Student: Which residue stands out at this site on the ribonuclease P protein component from Neisseria meningitidis?

Tutor: An exposed phenylalanine on a target helix, in a greasy patch bordered by lysines and arginines. All structures and binding outcomes here are computed, and none has been checked by experiment.

Student: The target sequence is MDYRFGRQYRLLKTDDFSSVFAFRNRRSRDLLQVSRSNGNGLDHPRIGLVVGKKTAKRANERNYMKRVIRDWFRLNKNRLPPQDFVVRVRRKFDRATAKQARAELAQLMFGNPATGCRKQA

The starting binder is SDAERLAIYKRIFKKLQKKIEEKVPKKRNADAREWIRDTFLDKFLDKLDANPDASEAELEAAVDALDDDDEDDDDDDDDDDDDDKKKK

The predicted pose of the binder on its target:
């Protein structure tokens, strides 16, 4: 298995971001906010990360949080629908609170993005 | 309508992307450039969350207002460059 976070899984283009935010599918918890598109036309999910300076001023703090989220995504992507997700960090988390962050990721990423969220054709 | 909303957001995010590219220093590494983009995007998303029914004009103003915000200076951090050095 490739543990790397390849470009095919990243949201880098403006059009990808617009479809994620245009439809108001944003959910928040204490540490994280997740926005998602409808289907993305691919056979796998994609993820974008947002960690701004006001959340954490030090680069190592931001890199840590991004690594936790990317690692979670890498391990769980096969169970996610083929949608585009943006994970935005609302409050800094660190090693002491990373378990909470992973719990929020599961709730926000696996939560029902639409009514009757059974896989449908 | 959903089609109008998507068209507006495509224009706005294109504008936002262009502003970010103009503000990102060319000499910074990829991680620093991504982080500057994140900061601009994070600020824009705060405005969007505060006004989910924003018109295209209000969204454009929100993007324009990001131009010289206080804490988004280019000189915030170079720690990642030190980490890229060979061990000593």
């Amino acid at each position: 298995m490739d543990y790397r976070f390849g470009r095919q899984y990243r949201l880098l283009k403006t059009d990808d971001f617009s479809s994620v935010f245009a439809f108001r599918n944003r959910r928040s918890r204490d540490l994280l906010q997740v926005s998602r598109s409808n289907g993305n036309g691919l056979d796998h999910p994609r993820i974008g990360l947002v960690v701004g300076k006001k959340t954490a001023k030090r680069a190592n703090e931001r890199n840590y949080m991004k690594r936790v989220i990317r690692d979670w995504f890498r391990l769980n992507k096969n169970r996610l629908p083929p949608q585009d997700f943006v994970v935005r960090v609302r409050r800094k988390f660190d090693r002491a609170t990373a378990k909470q962050a992973r719990a929020e990721l599961a709730q926000l990423m696996f939560g029902n993005p639409a009514t009757g969220c059974r896989k449908q054709a | 309508s959903d089609a109008e909303r998507l068209a507006i957001y495509k224009r706005i995010f294109k504008k936002l992307q262009k502003k970010i590219e103009e503000k990102v220093p060319k000499k910074r590494n990829a991680d620093a450039r991504e982080w500057i983009r994140d900061t601009f995007l994070d600020k824009f998303l705060d405005k969007l969350d505060a006004n989910p029914d924003a018109s295209e004009a209000e969204l454009e103003a929100a993007v324009d207002a990001l131009d010289d915000d206080d804490e988004d200076d280019d000189d915030d951090d170079d720690d990642d460059d030190d980490d890229d050095k060979k061990k000593k």

How do they meet?

Tutor: That phenylalanine is the target's F21, and both binder helices touch it. Helix 1 lies along the target from T14 to R24, while helix 2 offers acidic side chains to the target's K54, K66, R70 and R88. A long acidic tail follows. Each mutant is compared with the parent sequence, the best binder so far.

Student: What happens with D2I and D80T?

Tutor: By the model, binding is about as likely as before. At the start of helix 1, isoleucine rests against the target's F23 just as aspartate does. Position 80, in the tail, has no lasting contact either way. Neither change is kept.

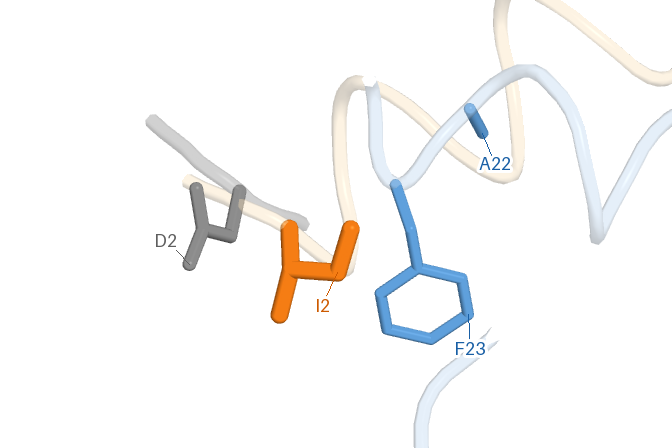
D2I beside the target's A22 and F23, with the old side chain gray, the new one orange and target residues blue. Only one of the repeated predictions is pictured each time, with dashes for its possible hydrogen bonds; the text counts only contacts that most of the models share.

Student: And Y9M with T39V?

Tutor: The predicted chance of binding hardly moves, so the parent sequence stays. In helix 1, methionine keeps the tyrosine's contact with the target's A22 but loses F21. In helix 2, valine lacks the hydroxyl that bonds threonine to the backbone of the target's K53, and only grazes that residue.

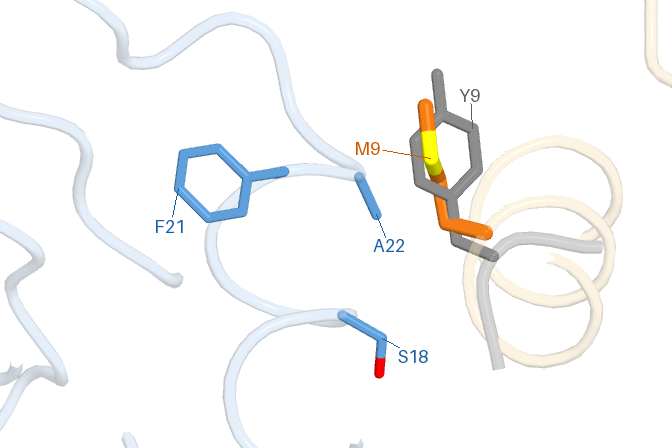
Y9M with the target's S18, F21 and A22.

Student: What about Q17E and D76N?

Tutor: The model finds this mutant no more or less likely to bind. Glutamate in helix 1 leans on the target's T14 as glutamine does, and its charge finds no salt bridge. Tail position 76 makes no stable contact in either form. Both changes are dropped.

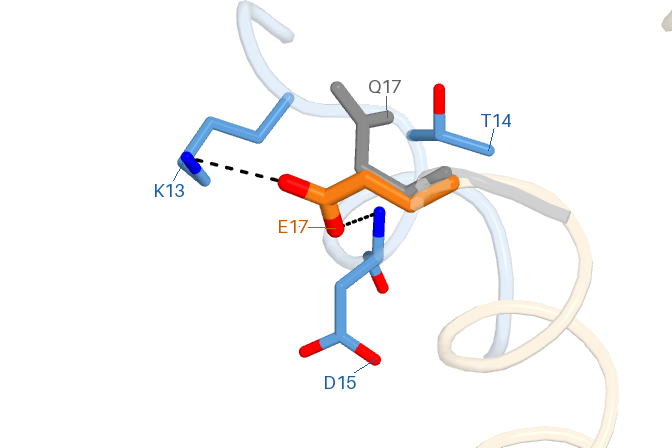
Q17E with the target's K13, T14 and D15.

Student: How do F13L and L48F fare?

Tutor: This mutant is less likely to bind, by the model, and is set aside. Leucine in helix 1 still meets the target's T14, F17, S18 and F21, and phenylalanine in helix 2 still lies against the target's R26. The partners are unchanged, so the contacts don't explain the decline, and either change could be responsible.

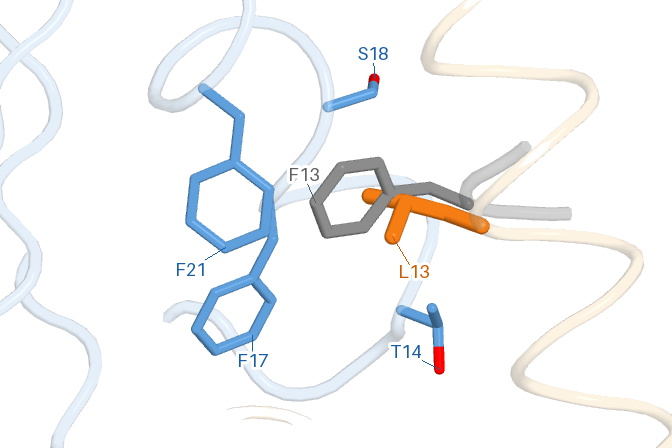
F13L with the target's T14, F17, S18 and F21.

Student: Suppose we take K10T and P52E.

Tutor: The prediction is much the same, and neither is retained. In helix 1, K10 only brushes the target's D15 and S18, and threonine brushes S18. In the loop after helix 2, glutamate bonds to the target's R24, which proline scarcely reaches. That hydrogen bond uses the binder's backbone, so the new charge isn't what makes it.

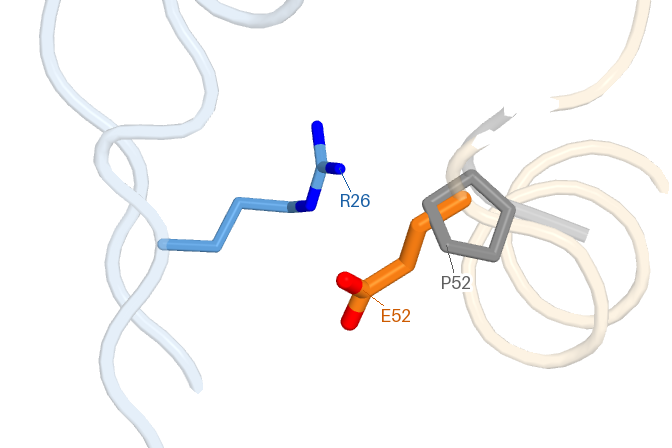
P52E with the target's R26.

Student: What does T39V do alongside D77H?

Tutor: Together they make the binder more likely to bind, by the model, and both enter the parent sequence. Valine gives up threonine's packing and hydrogen bond with the target's K53. Histidine in the tail loses aspartate's faint contacts with the target's K57 and R62. Those losses don't account for a gain. Since T39V with Y9M is neutral, the accompanying change may matter, but neither is isolated here.

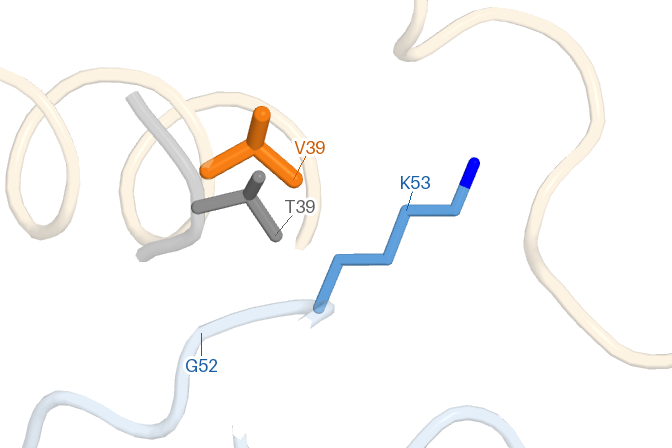
T39V with the target's G52 and K53.

Student: How about E34D and P52A?

Tutor: Binding becomes less likely in the model, so both are discarded. In helix 2, E34 forms salt bridges with the target's K66 and R70, whereas aspartate pairs with the target's R10. Alanine keeps the backbone bond to the target's R24 that P52 makes in this parent sequence, and the binder's L48 leaves the target's R26. Aspartate is one carbon shorter, so I suspect lost reach, though removing a rigid proline could also contribute.

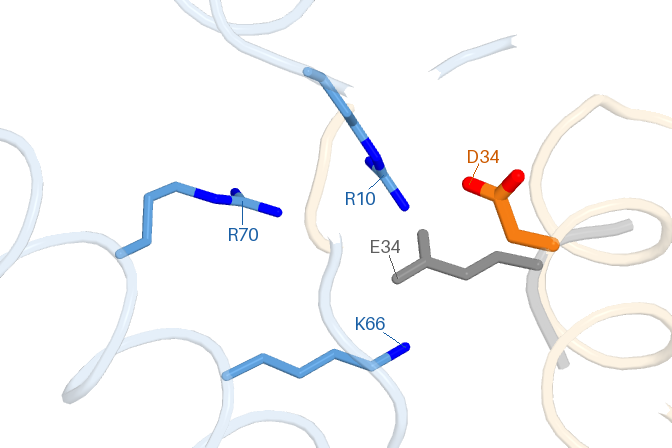
E34D with the target's R10, K66 and R70.

Student: And F13M with L45M?

Tutor: The model rates this mutant more likely to bind, and it becomes the parent sequence. In helix 1, M13 keeps the target's T14, S18 and F21, loses F17, and adds a backbone hydrogen bond to T14. In helix 2, M45 touches the target's F21 and R88, as leucine does. The binder's L41 now reaches F21 too, and its R37 bonds to the backbone of the target's L11, although a little packing is lost elsewhere. Flexible methionines may let the helices settle around F21, but the credit belongs to the pair.

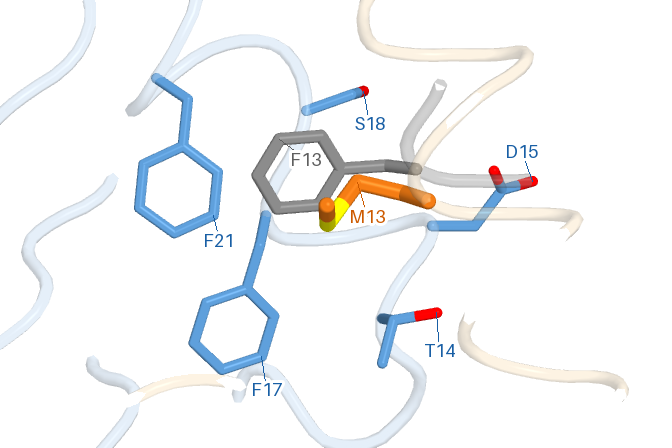
F13M with the target's T14, D15, F17, S18 and F21.

Student: What comes of Y9F and K10D, both in helix 1?

Tutor: Predicted binding stays level, and neither carries forward. Phenylalanine covers the target's S18, F21 and A22, as tyrosine now does, which suggests the hydroxyl is dispensable. Both F9, through its backbone, and D10 gain hydrogen bonds to S18, with no evident benefit.

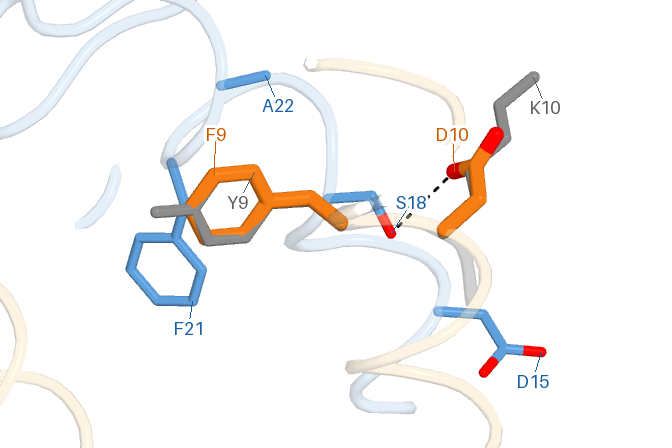
Y9F and K10D with the target's D15, S18, F21 and A22.

Student: What if Y9M comes with Q17G?

Tutor: It is about as likely to bind, by the model, so the parent sequence stands. This time methionine keeps the target's S18, F21 and A22. Glycine gives up Q17's packing on the target's K13 and its hydrogen bonds with T14. Those bonds seem to be worth little, unless the methionine compensates.

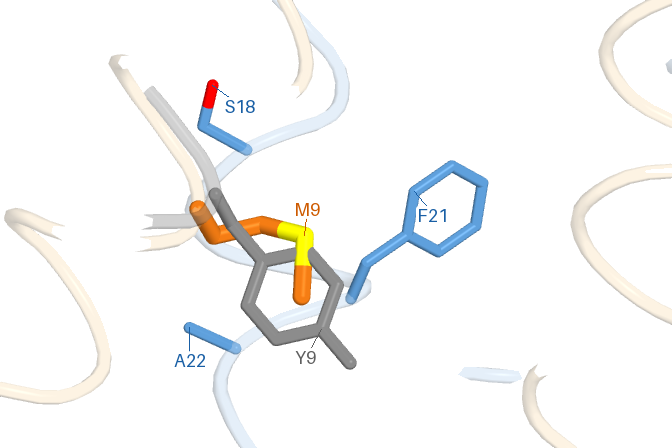
Y9M with the target's S18, F21 and A22.

Student: And L6I with D75E?

Tutor: The model sees no real difference, and neither is adopted. In helix 1, leucine touches the target's S18, S19 and A22, while isoleucine, branched closer to the backbone, touches F23 instead. This edge appears to accept either shape. Tail position 75 has no settled partner with either acid.

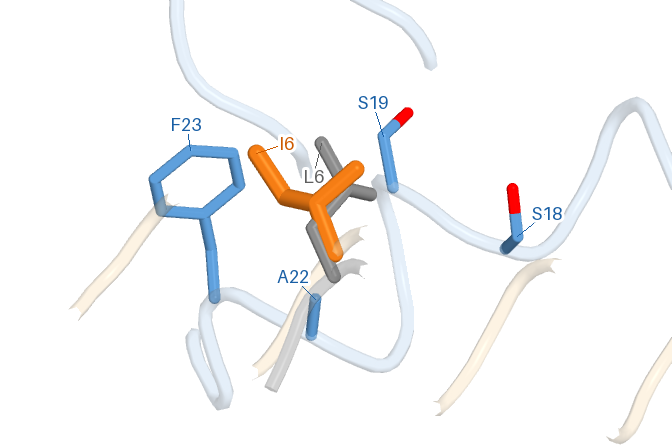
L6I with the target's S18, S19, A22 and F23.

Student: What do M45V and D49W do in helix 2?

Tutor: They leave the binder far less likely to bind, by the model, and are rejected. D49 makes salt bridges with the target's R26 and R88 and a hydrogen bond with Q33. Tryptophan merely lies against R26 and Q33, supplying no countercharge. Valine still touches the target's F21 and R88, but the binder's F44 loses F21. The missing charge is a plausible cause, as is poorer packing around the shorter valine.

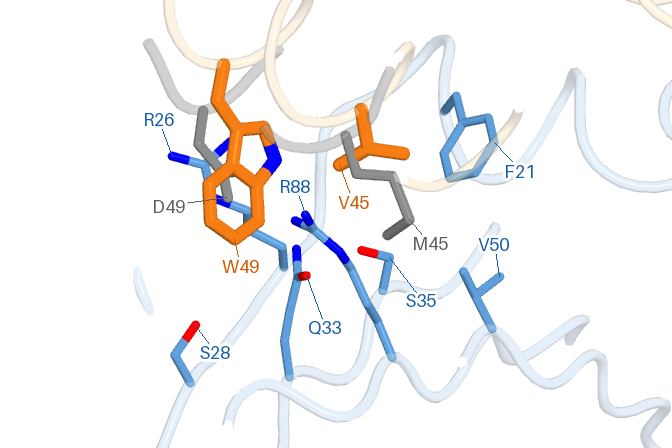
M45V and D49W with the target's F21, R26, Q33, V50 and R88.

Student: How does L16Y with L41A turn out?

Tutor: The modelled likelihood of binding falls sharply, so the parent sequence is unchanged. Tyrosine in helix 1 keeps leucine's contact with the target's T14. In helix 2, L41 spans the target's F17, F21 and V50, but alanine reaches only V50. The binder's E34 also loses the target's K66, and a new salt bridge from the binder's K10 to the target's D15 brings no rescue. A hollow in the greasy center is my best guess, though the tyrosine may share the blame.

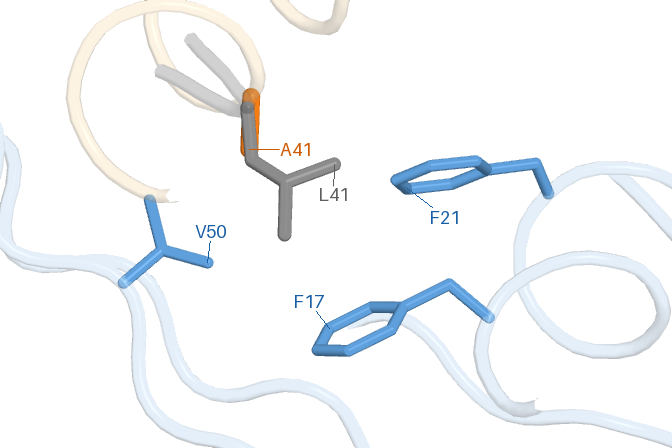
L41A with the target's F17, F21 and V50.

Student: What about R5Y and D73S?

Tutor: Binding is predicted to be about equally likely, and neither stays. In helix 1, R5 bonds to the backbone of the target's A22 but sits near the like-charged R24. Tyrosine packs against both and bonds to R24 instead. In the tail, serine loses D73's salt bridge with the target's K53. The effects may be small, or may cancel.

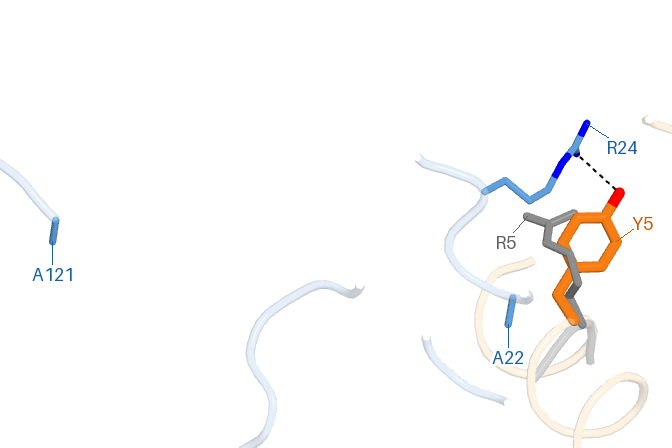
R5Y with the target's A22, R24 and A121.

Student: And Y9N with D42V?

Tutor: By the model, that mutant is less likely to bind, and it goes no further. Asparagine in helix 1 keeps the target's S18 and A22 but loses F21. In helix 2, D42 bridges the target's K54 and R88, whereas valine only packs against R88. The binder's D46 also loses K54, and its D49 loses R88 and Q33. Position 9 loses F21 in a neutral mutant too, so the disrupted charge network is the likelier explanation.

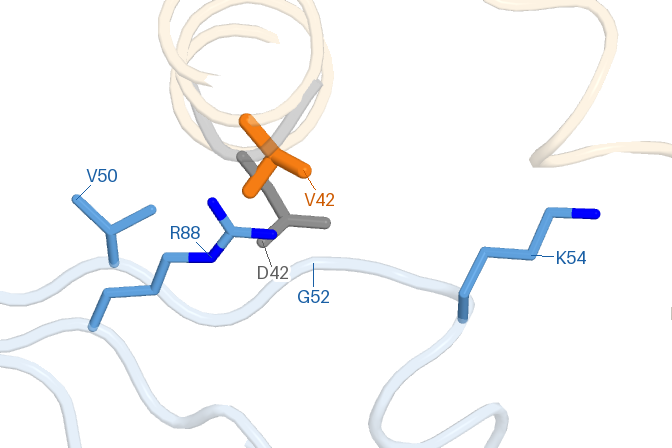
D42V with the target's V50, G52, K54 and R88.

Student: What follows from L48R and D81A?

Tutor: The computed outlook for binding barely shifts, and both are left behind. In helix 2, leucine packs against the target's F21 and R26. Arginine keeps F21 and bonds to its backbone, perhaps offsetting the positive charge it brings near R26. The binder's D49 loses the target's Q33, and its D53 loses R24. In the tail, alanine gives up only a glancing contact with the target's R58.

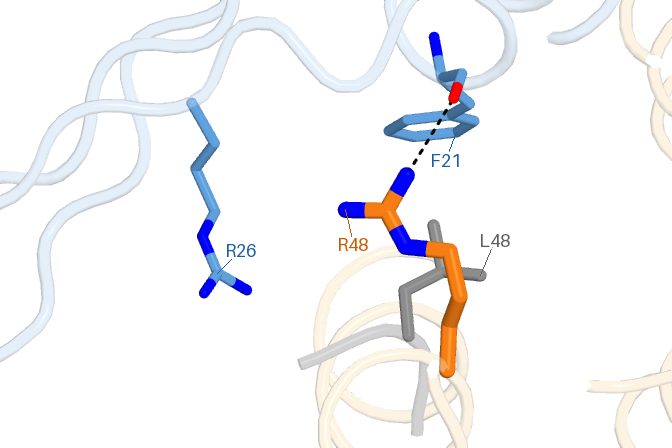
L48R with the target's F21 and R26.

Student: And D70S with D73L?

Tutor: Neither more nor less likely to bind, says the model, so neither is kept. Both tail positions let go of the target's K53, with D70 losing a backbone hydrogen bond and D73 a salt bridge. A floppy tail probably gains little from such attachments.

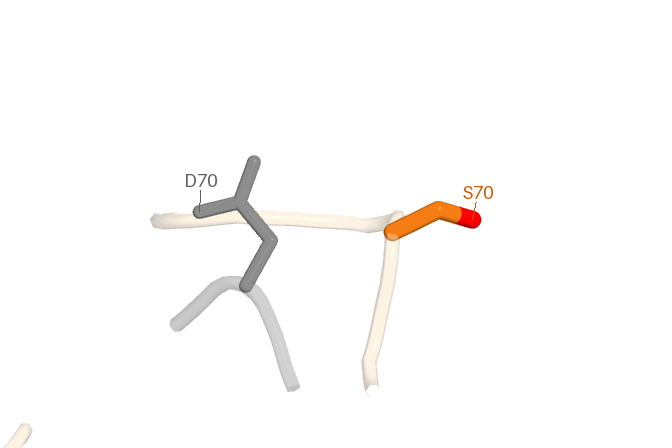
D70S, with the old binder laid onto the new pose and no target residue near enough to draw.

Student: Which design comes out best?

Tutor: The one carrying F13M, T39V, L45M and D77H. The model is confident in its interface and finds it more likely to bind than the start.

Its sequence is SDAERLAIYKRIMKKLQKKIEEKVPKKRNADAREWIRDVFLDKFMDKLDANPDASEAELEAAVDALDDDDEDDDDDHDDDDDDDKKKK

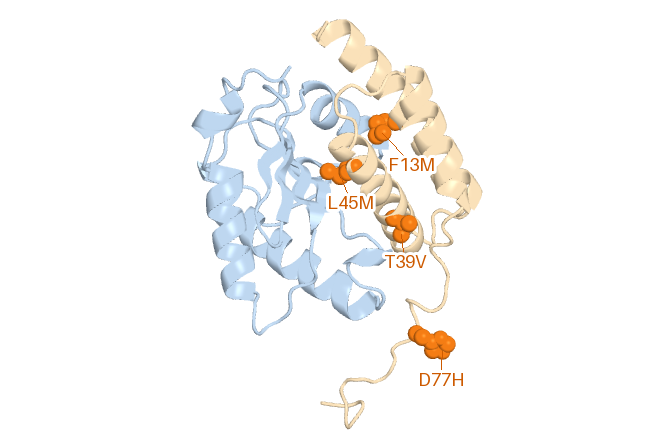
The whole final complex, with the target pale blue, the binder pale orange and side chains that differ from the start as orange spheres.

Student: So what does this target want from a binder?

Tutor: The predictions favor a greasy center bordered by acids, though paired changes make each position's role an inference. Around the target's F17, F21 and V50, they favor leucine at binder position 41 and methionines at 13 and 45. Position 9 accepts tyrosine, phenylalanine or methionine. Along helix 2, they favor the binder's E34 for the target's K66 and R70, its D42 and D46 for K54 and R88, and its D49 for R26 and R88.

The start of helix 1, position 17 and the tail are fairly tolerant, and extra hydrogen bonds at the edges bring little predicted gain. The changes to avoid are shrinking the side chains at 41 or 45, shortening the acid at 34, and replacing the acids at 42 or 49 with hydrophobic residues.